The target is the Trk system potassium uptake protein TrkA, from Actinomycetota.

Target sequence: MHVIIAGCGRVGSSLSLSLDRLGHSVVVVDKDSKAFEKLKSSFKGKKLRGFVFDRKTLEEAGIKDADAFAAVTSGDNSNIVSARVAREHYRVPTVVARIYDPRRAQVYQRLGIQTVATVRWTTDQTLRVLIPEEVPVEHTIENGEVVIMTMAAPPELVGKPALSFDEEGRRRVVALSRFGVPRVPDASLTVQEGDILHLSTERARASEVVKELKAAAGGTQ

Starting nanobody, numbered sequentially along the chain: QVQLVESGGGLVQPGGSLRLSCAASGFTSSITIAGWYRQAPGKQRELVARFYGPDVHDYADSVKGRFTISGDNAKNTVYLQMNSLKPEDTAVYYCNAEDNWRIDGGGLAAYWGQGTQVTVSS

Predicted complex (target, then binder):
């Protein structure tokens, strides 16, 4: 794929490095040539100094033949304008914009520009650390019939193998997070106080799994 | 109180020229995305010309090389220079501009003028 990354900040440089490592053709655009210092010497893509909405710069980046365009500068207005140019003028098939304001992001999604609202994602992840027992569903697998849910490890499981929690055909411990560090459990991993369990289960059974685990923890509060 | 006011329409001979103006007021920022649309009797409204930021312009195939869209940030005004006019260019011309800093009624903050008539008669 030929991919244009508009902005070489922390997100833009990380995207550029990842896409380059996967073997894609990458052009990263930034008005400040010092921003390219975030790209490691292993980066084999093109660095292009210029404004992300300037026609000459975009055409030098190969936008007429681009498969994807990502607008990831720090400014919502620059991201909106450059994404609109890529989508509407150059007809780039895949256009993504980082838009910090979720109300603005929603508007541009209706116009066919995919948006990434980092504030919402960060908020959701922070809430799972702060109140893990109140945010049970982390991810939905295909059609929503199987979910990955999170919960605080029940006190009764402290000192027991994490995998003893598995129940064939009903739930499986996929990961255990300790002090914000996730691990794939093996037979020797024991539950400690404060651990966060990540469980697969059927959506229809998710609340049932929570109740069973709270009952196993020695009852009601 | 956002308002777009078109002017410069009128009657012109084939091969003649007109310059349309769209004066904007009440916008919270400079106009960076704007365009001209036209609607002939019994037809759907169609894009004529549009610009994105300082130098990306999009034109309908039927007007390429004859029409030029431009803007004047100091006057908050959008122009359409129409040269080599043909009878098929006869329509009501509407200005459209977006206010990127405004979210209005859960939708895109895009505004329309009332239109200006252009008539090209042989």
């Amino acid at each position: 794929m030929h991919v244009i990354i508009a902005g070489c900040g922390r997100v833009g440089s990380s995207l550029s490095l990842s896409l380059d490592r996967l073997g894609h053709s990458v052009v990263v655009v930034d008005k400040d040539s010092k921003a390219f210092e975030k790209l490691k010497s292993s980066f084999k893509g093109k660095k292009l100094r210029g404004f992300v909405f300037d026609r000459k710069t975009l055409e030098e980046a190969g936008i007429k033949d681009a498969d994807a365009f990502a607008a990831v500068t720090s400014g919502d207005n620059s991201n909106i304008v450059s994404a609109r140019v890529a989508r509407e003028h150059y007809r780039v098939p895949t256009v993504v914009a980082r838009i910090y304001d979720p109300r603005r992001a929603q508007v541009y999604q209706r116009l066919g520009i995919q948006t990434v609202a980092t504030v919402r994602w960060t908020t959701d992840q922070t809430l799972r650390v702060l109140i893990p027992e109140e945010v049970p569903v982390e991810h939905t697998i295909e059609n929503g019939e199987v979910v990955i849910m999170t919960m605080a490890a029940p006190p009764e499981l402290v000192g027991k193998p994490a995998l003893s929690f598995d129940e064939e055909g009903r739930r499986r411990v996929v990961a255990l997070s300790r002090f914000g560090v996730p691990r794939v459990p093996d037979a020797s991993l024991t539950v400690q106080e404060g651990d966060i369990l990540h469980l697969s289960t059927e959506r229809a059974r998710a609340s049932e799994v929570v109740k069973e685990l709270k009952a196993a923890a020695g009852g009601t509060q | 109180q956002v308002q777009l006011v078109e002017s410069g329409g009128g009657l012109v001979q084939p091969g003649g020229s007109l310059r349309l103006s769209c004066a904007a007021s009440g916008f919270t920022s400079s106009i960076t995305i704007a365009g001209w649309y036209r609607q002939a009797p019994g037809k759907q409204r169609e894009l004529v010309a549009r610009f994105y930021g300082p130098d990306v312009h999009d034109y309908a195939d039927s007007v390429k090389g004859r029409f030029t869209i431009s803007g004047d940030n100091a006057k908050n005004t959008v122009y359409l220079q129409m040269n080599s006019l043909k009878p098929e260019d006869t329509a009501v011309y509407y200005c459209n501009a977006e206010d990127n800093w405004r979210i209005d009624g859960g939708g895109l903050a895009a505004y329309w003028g009332q239109g200006t008539q252009v008539t090209v008669s042989s």

All structures and binding effects here are computed rather than measured, and may be mistaken.

What happens when the binder takes the replacement W101K in CDR3? The modelled interaction gets stronger, and this variant becomes the baseline, the design on which the next trial builds. Tryptophan rests against target N77, and so does lysine. A flexible, charged side chain may suit this polar spot better than a bulky ring, but the contacts do not explain the gain.

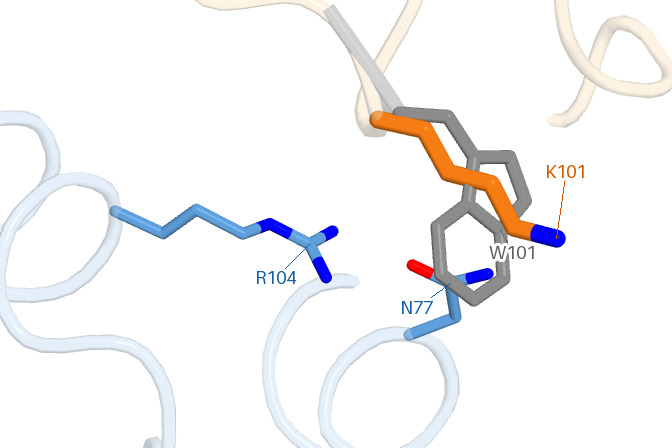
W101K near target N77 and R104, with the old side chain gray, the new one orange and target residues blue. In every panel, a dashed line is a polar contact in that particular model; the description keeps to bonds found in a majority of the models.

How does L108D, also in CDR3, fare? It is predicted to impair binding severely, so leucine stays. Binder L108 lies against target V107 and Y108, whereas the aspartate variant cannot be placed reliably on the target. The likely reason is that a short, charged side chain gives up hydrophobic contact and is costly to shield from water.

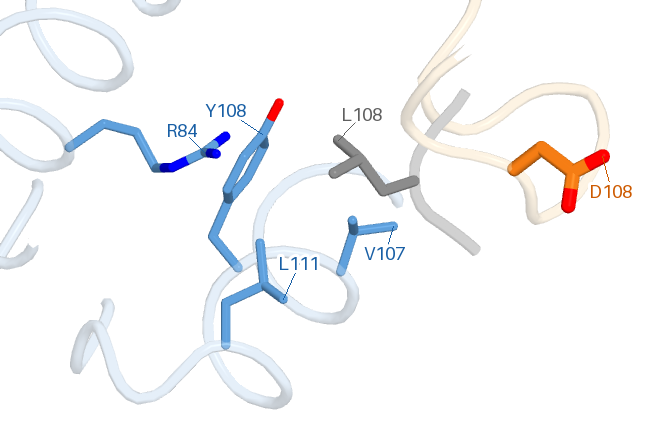
L108D laid onto the baseline pose, with target R84, V107, Y108 and L111.

What does adding a methyl group in CDR2, through G53A, do? The variant is a poorer predicted binder and is dropped. Glycine only grazes target V81, and alanine grazes both F53 and V81, while binder I103 gains contact with target V107. These additions do not explain the loss. Possibly the loop prefers a backbone shape that glycine adopts more easily.

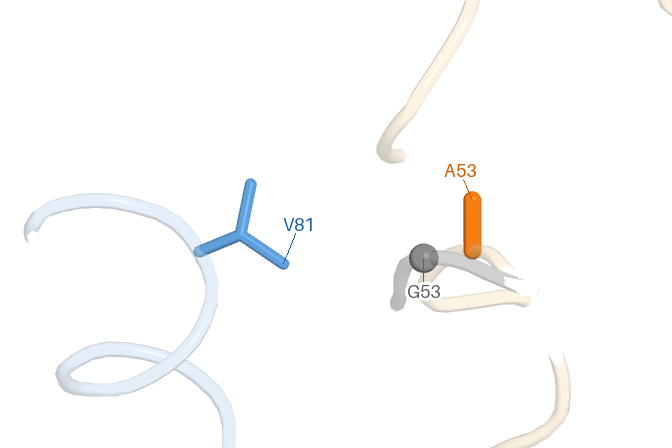
G53A beside target V81.

And what of P54T, one position along? This replacement is predicted to improve binding and joins the baseline. Threonine sits against target F53, as proline did. Elsewhere, binder Y52 gains contact with target H89 but loses its hydrogen bond to E88, binder D58 leaves H89, and binder I103 reaches target V107. Removing the proline ring or adding a hydroxyl may let CDR2 settle more comfortably.

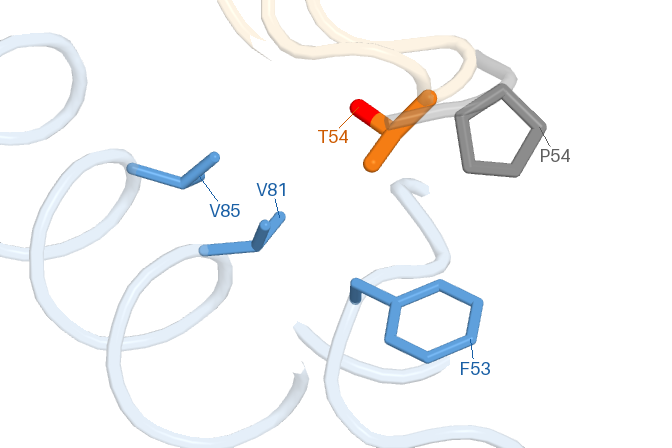
P54T with target F53, V81 and V85.

How does CDR3 respond to I103P? The modelled interaction gets much weaker, and isoleucine is kept. It lay against target R104 and V107, whereas proline meets target Y100 in a shifted pose. Binder I33 and N100 pick up target V81 and N77, respectively. However, binder Y52 loses target H89, L108 loses target V107, and G106 loses its backbone hydrogen bond to target R110. Proline's constrained backbone probably reshapes the loop, with effects across the interface.

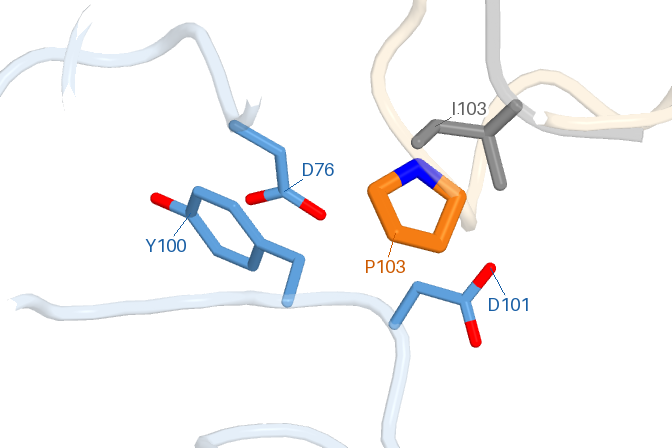
I103P with target D76, Y100 and D101, the old binder laid onto the new pose.

What comes of I33W/R50K/G107V, which alters all three CDRs? The result is a better predicted binder, and all three replacements are carried forward. In CDR1, tryptophan keeps isoleucine's contact with target R84 and adds a hydrogen bond to E88. Binder K50 preserves the salt bridge that arginine made with E88, and binder position 107 still only brushes target V107 and R110. Binder T32 also gains target V81, and D58 returns to target H89. The new hydrogen bond is a plausible contributor, but this trial cannot apportion the credit.

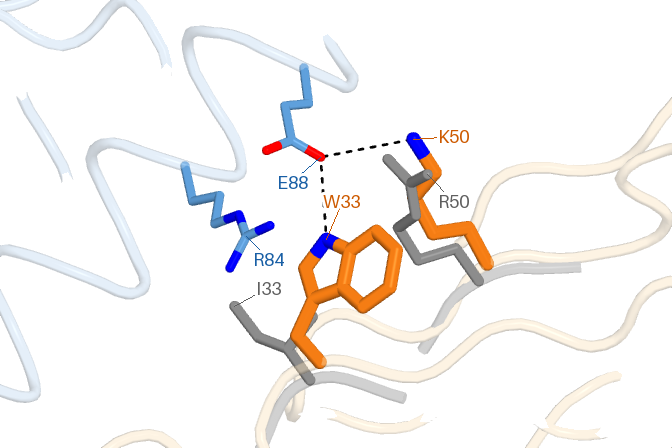
I33W and R50K with target R84 and E88.

Where does Y52N/V56A/D58E, all within CDR2, leave the design? Predicted binding is greatly impaired, and the baseline stands. There, binder Y52 covers target V85, E88 and H89, binder V56 nestles among target R55, V85, H89 and Y90, and binder D58 touches and hydrogen-bonds to H89. The variant has no dependable pose. Shrinking two side chains probably strips packing from this patch, though the longer acid could also contribute.

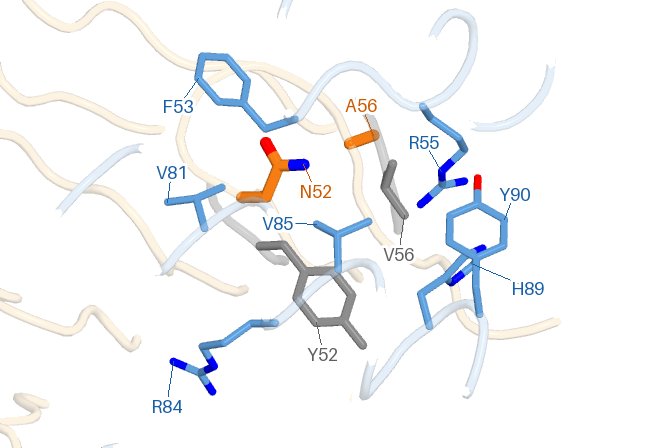
Y52N and V56A with target F53, R55, V81, R84, V85, H89 and Y90.

What is the effect of W33L/D55E/L108I? The modelled interaction gets weaker, so none of these is kept. Leucine at binder position 33 still meets target R84, but its side chain cannot hydrogen-bond to E88. Binder E55 remains near the like charge of target D54 while losing aspartate's contact with target R55 and the hydrogen bond to its backbone. Binder I108 retains target V107 and Y108, and binder V56 loses target Y90. The missing hydrogen bonds may matter, but no replacement is tested alone.

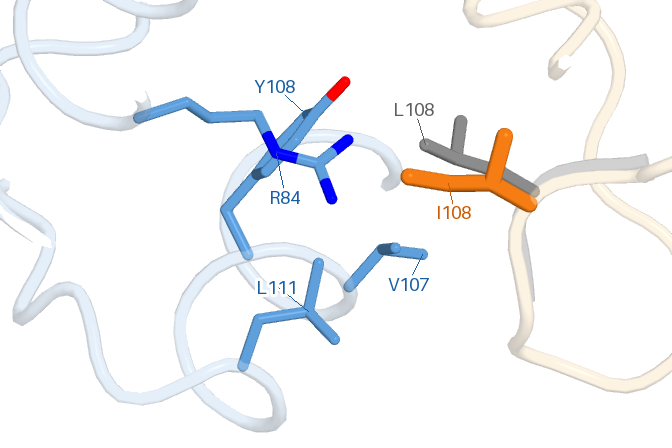
L108I with target R84, V107, Y108 and L111.

Does V107I in the binder's CDR3 make a difference? Predicted binding is essentially unchanged, and valine remains in the baseline. Either side chain merely skims target V107 and R110, so an extra carbon apparently finds little to engage at this edge of the interface.

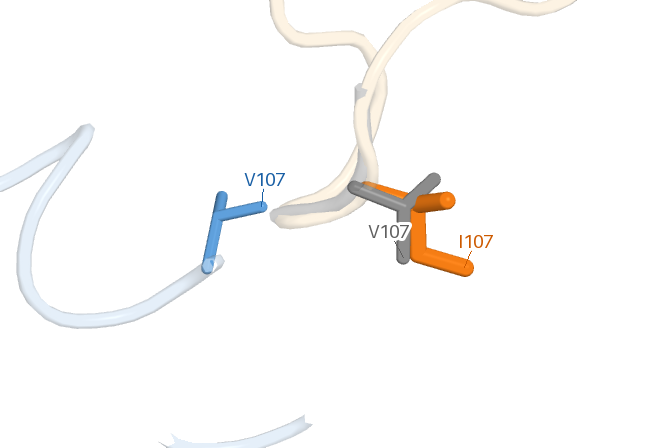
Binder V107I beside the target's own V107.

What if the CDR2 tyrosine becomes methionine, in Y52M? This is a far poorer predicted binder and is set aside. Tyrosine spans target V85, E88 and H89, but methionine holds only H89, and binder V56 loses target Y90 as well. Because the replacement comes alone, it shows that position 52 matters in the model. A broad, rigid ring seems to cover this helix in a way that a slender, flexible chain cannot.

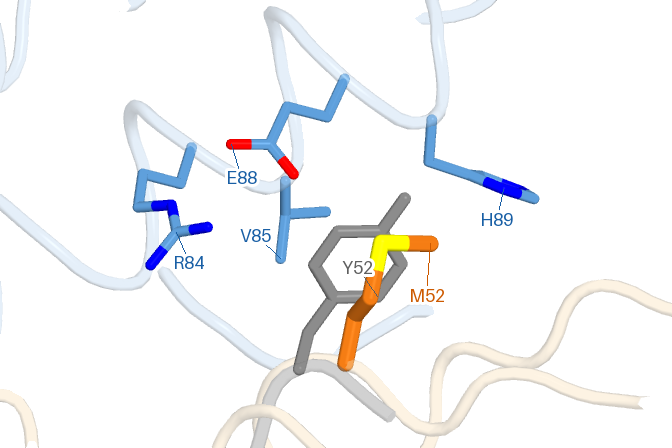
Y52M with target R84, V85, E88 and H89.

How does T54V, which trades a hydroxyl for a methyl, compare? It is predicted to impair binding, so threonine stays. Valine keeps target F53 and adds V81. Yet binder T32 loses V81, and binder D55 loses both its contact with target R55 and its hydrogen bond to that backbone. Since the two side chains are similar in shape, threonine's polarity may help keep its neighbors in position.

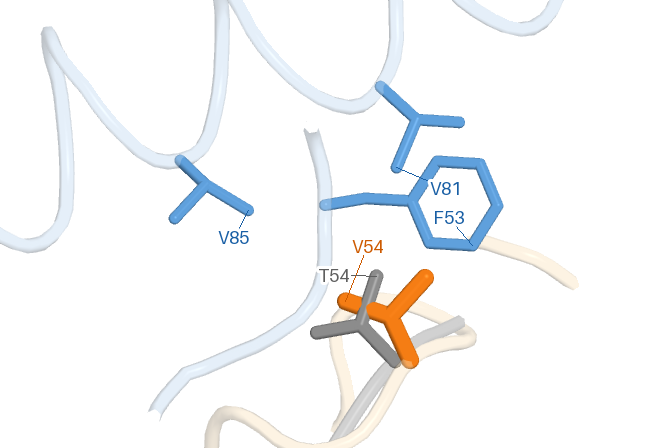
T54V with target F53, V81 and V85.

What follows from V56P in the same loop? The modelled interaction becomes far weaker, and the replacement is discarded. Valine fits among target R55, V85, H89 and Y90, while the proline variant yields no trustworthy arrangement. Proline is also small and nonpolar, so its restricted backbone and missing amide hydrogen are likely causes.

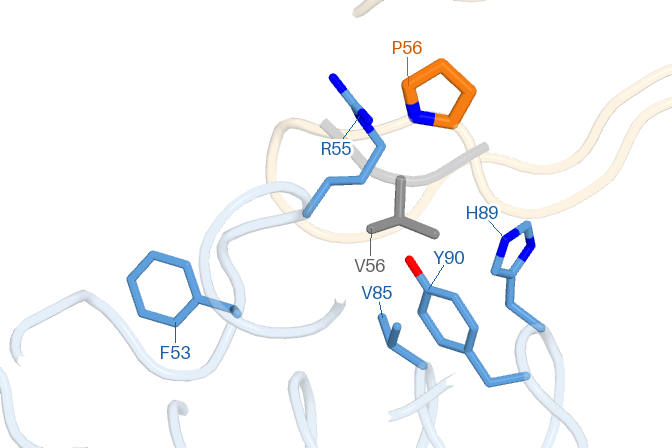
V56P laid onto the baseline pose, with target F53, R55, V85, H89 and Y90.

How does the binder do with T54W/E98T/I103Q, spanning CDR2 and CDR3? It becomes a much poorer predicted binder, leaving the baseline as it is. Beforehand, binder T54 touches target F53, E98 forms a salt bridge with target R84, and I103 lies along target R103, R104 and V107. Afterward, the pose is too uncertain to read. Added bulk, a lost negative charge and a polar amide in place of a hydrocarbon could each be responsible.

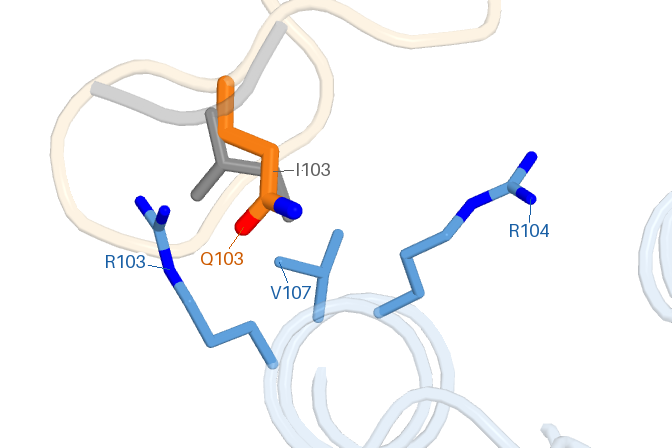
I103Q laid onto the baseline pose, with target R103, R104 and V107.

What about Y52S/H57L/V107Y? Together they are predicted to impair binding sharply, and none is adopted. In the baseline, binder H57 barely reaches target H89, and binder V107 is similarly peripheral, whereas Y52 rests on target V85, E88 and H89. No reliable pose emerges for the variant. Loss of the ring at 52 would fit the Y52M result, although the other replacements cannot be cleared.

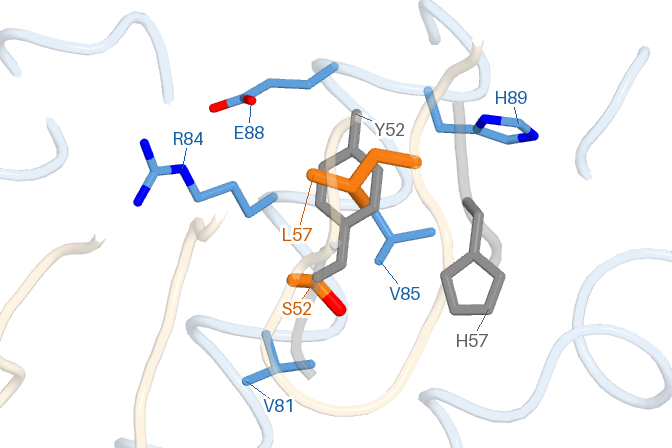
Y52S and H57L laid onto the baseline pose, with target V81, R84, V85, E88 and H89.

Which way does T54M/D55E/L108V move the prediction? The modelled interaction gets much weaker, and the baseline is retained. Binder M54 loses target F53 and finds no steady partner. Binder E55 gives up target R55 and presses against F53 and the negatively charged D54. The shorter binder V108 keeps target Y108 but not V107, and the salt bridge from binder K50 to target E88 disappears. Lost packing and charge repulsion may add up, though their shares are unknown.

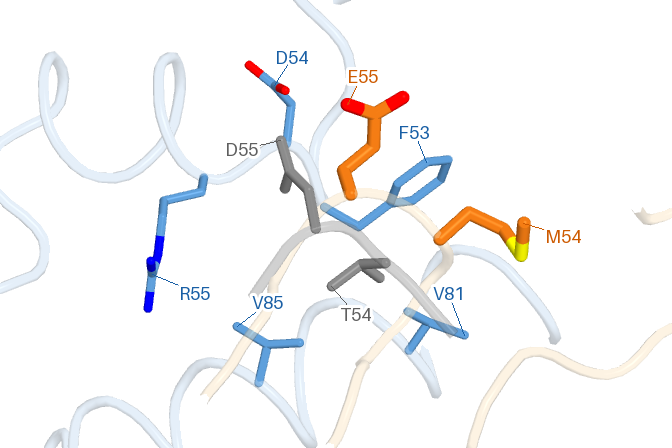
D55E and T54M with target F53, D54, R55, V81 and V85.

What does exchanging one aromatic residue for another in CDR1, W33Y, bring? It is predicted to improve binding and enters the baseline. Like tryptophan, tyrosine lies against target R84 and hydrogen-bonds to E88, but it also packs against E88. Binder K50 loses its salt bridge to that glutamate, which suggests that the fit of the phenol ring more than compensates.

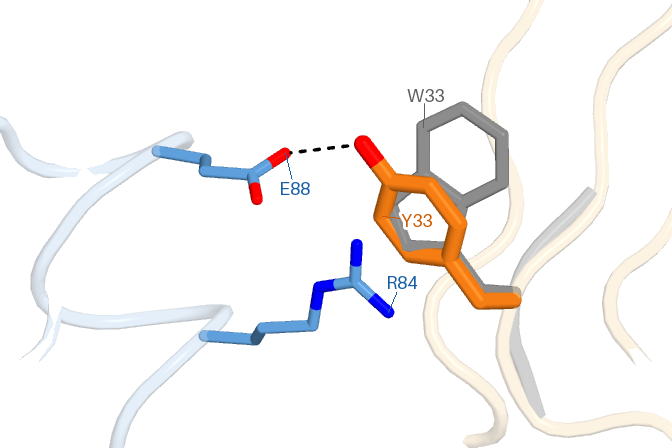
W33Y with target R84 and E88.

This last baseline is the best design overall. It carries I33Y/R50K/P54T/W101K/G107V relative to the start and is a far better predicted binder, with a confidently modelled interface.

Final sequence: QVQLVESGGGLVQPGGSLRLSCAASGFTSSITYAGWYRQAPGKQRELVAKFYGTDVHDYADSVKGRFTISGDNAKNTVYLQMNSLKPEDTAVYYCNAEDNKRIDGGVLAAYWGQGTQVTVSS

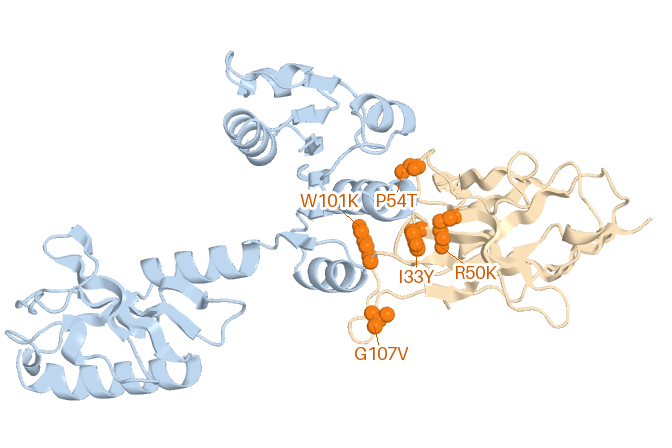
The whole final complex, with the target pale blue, the binder pale orange and side chains that differ from the start as orange spheres.

What, then, does this target want from a binder? Around target R84, V85, E88 and H89, the predictions favor tyrosine at binder position 52, valine at 56, and an aromatic hydrogen-bond donor at 33, where tyrosine does best among those tried. They prefer threonine at binder 54, against target F53, over proline or valine. The favored design also keeps binder D55 bonded to the backbone of target R55, D58 bonded to target H89, and E98 paired with target R84, although these acids are only ever replaced in combinations.

Along target R103, R104, V107 and Y108, the predictions favor branched hydrophobic side chains, namely binder I103 and L108. Lysine is preferred to tryptophan at binder 101 for unclear reasons, and binder 107 accepts valine or isoleucine about equally. On the binder, the predictions argue against proline at 56 or 103, aspartate at 108, alanine in place of G53, and giving up the ring at 52.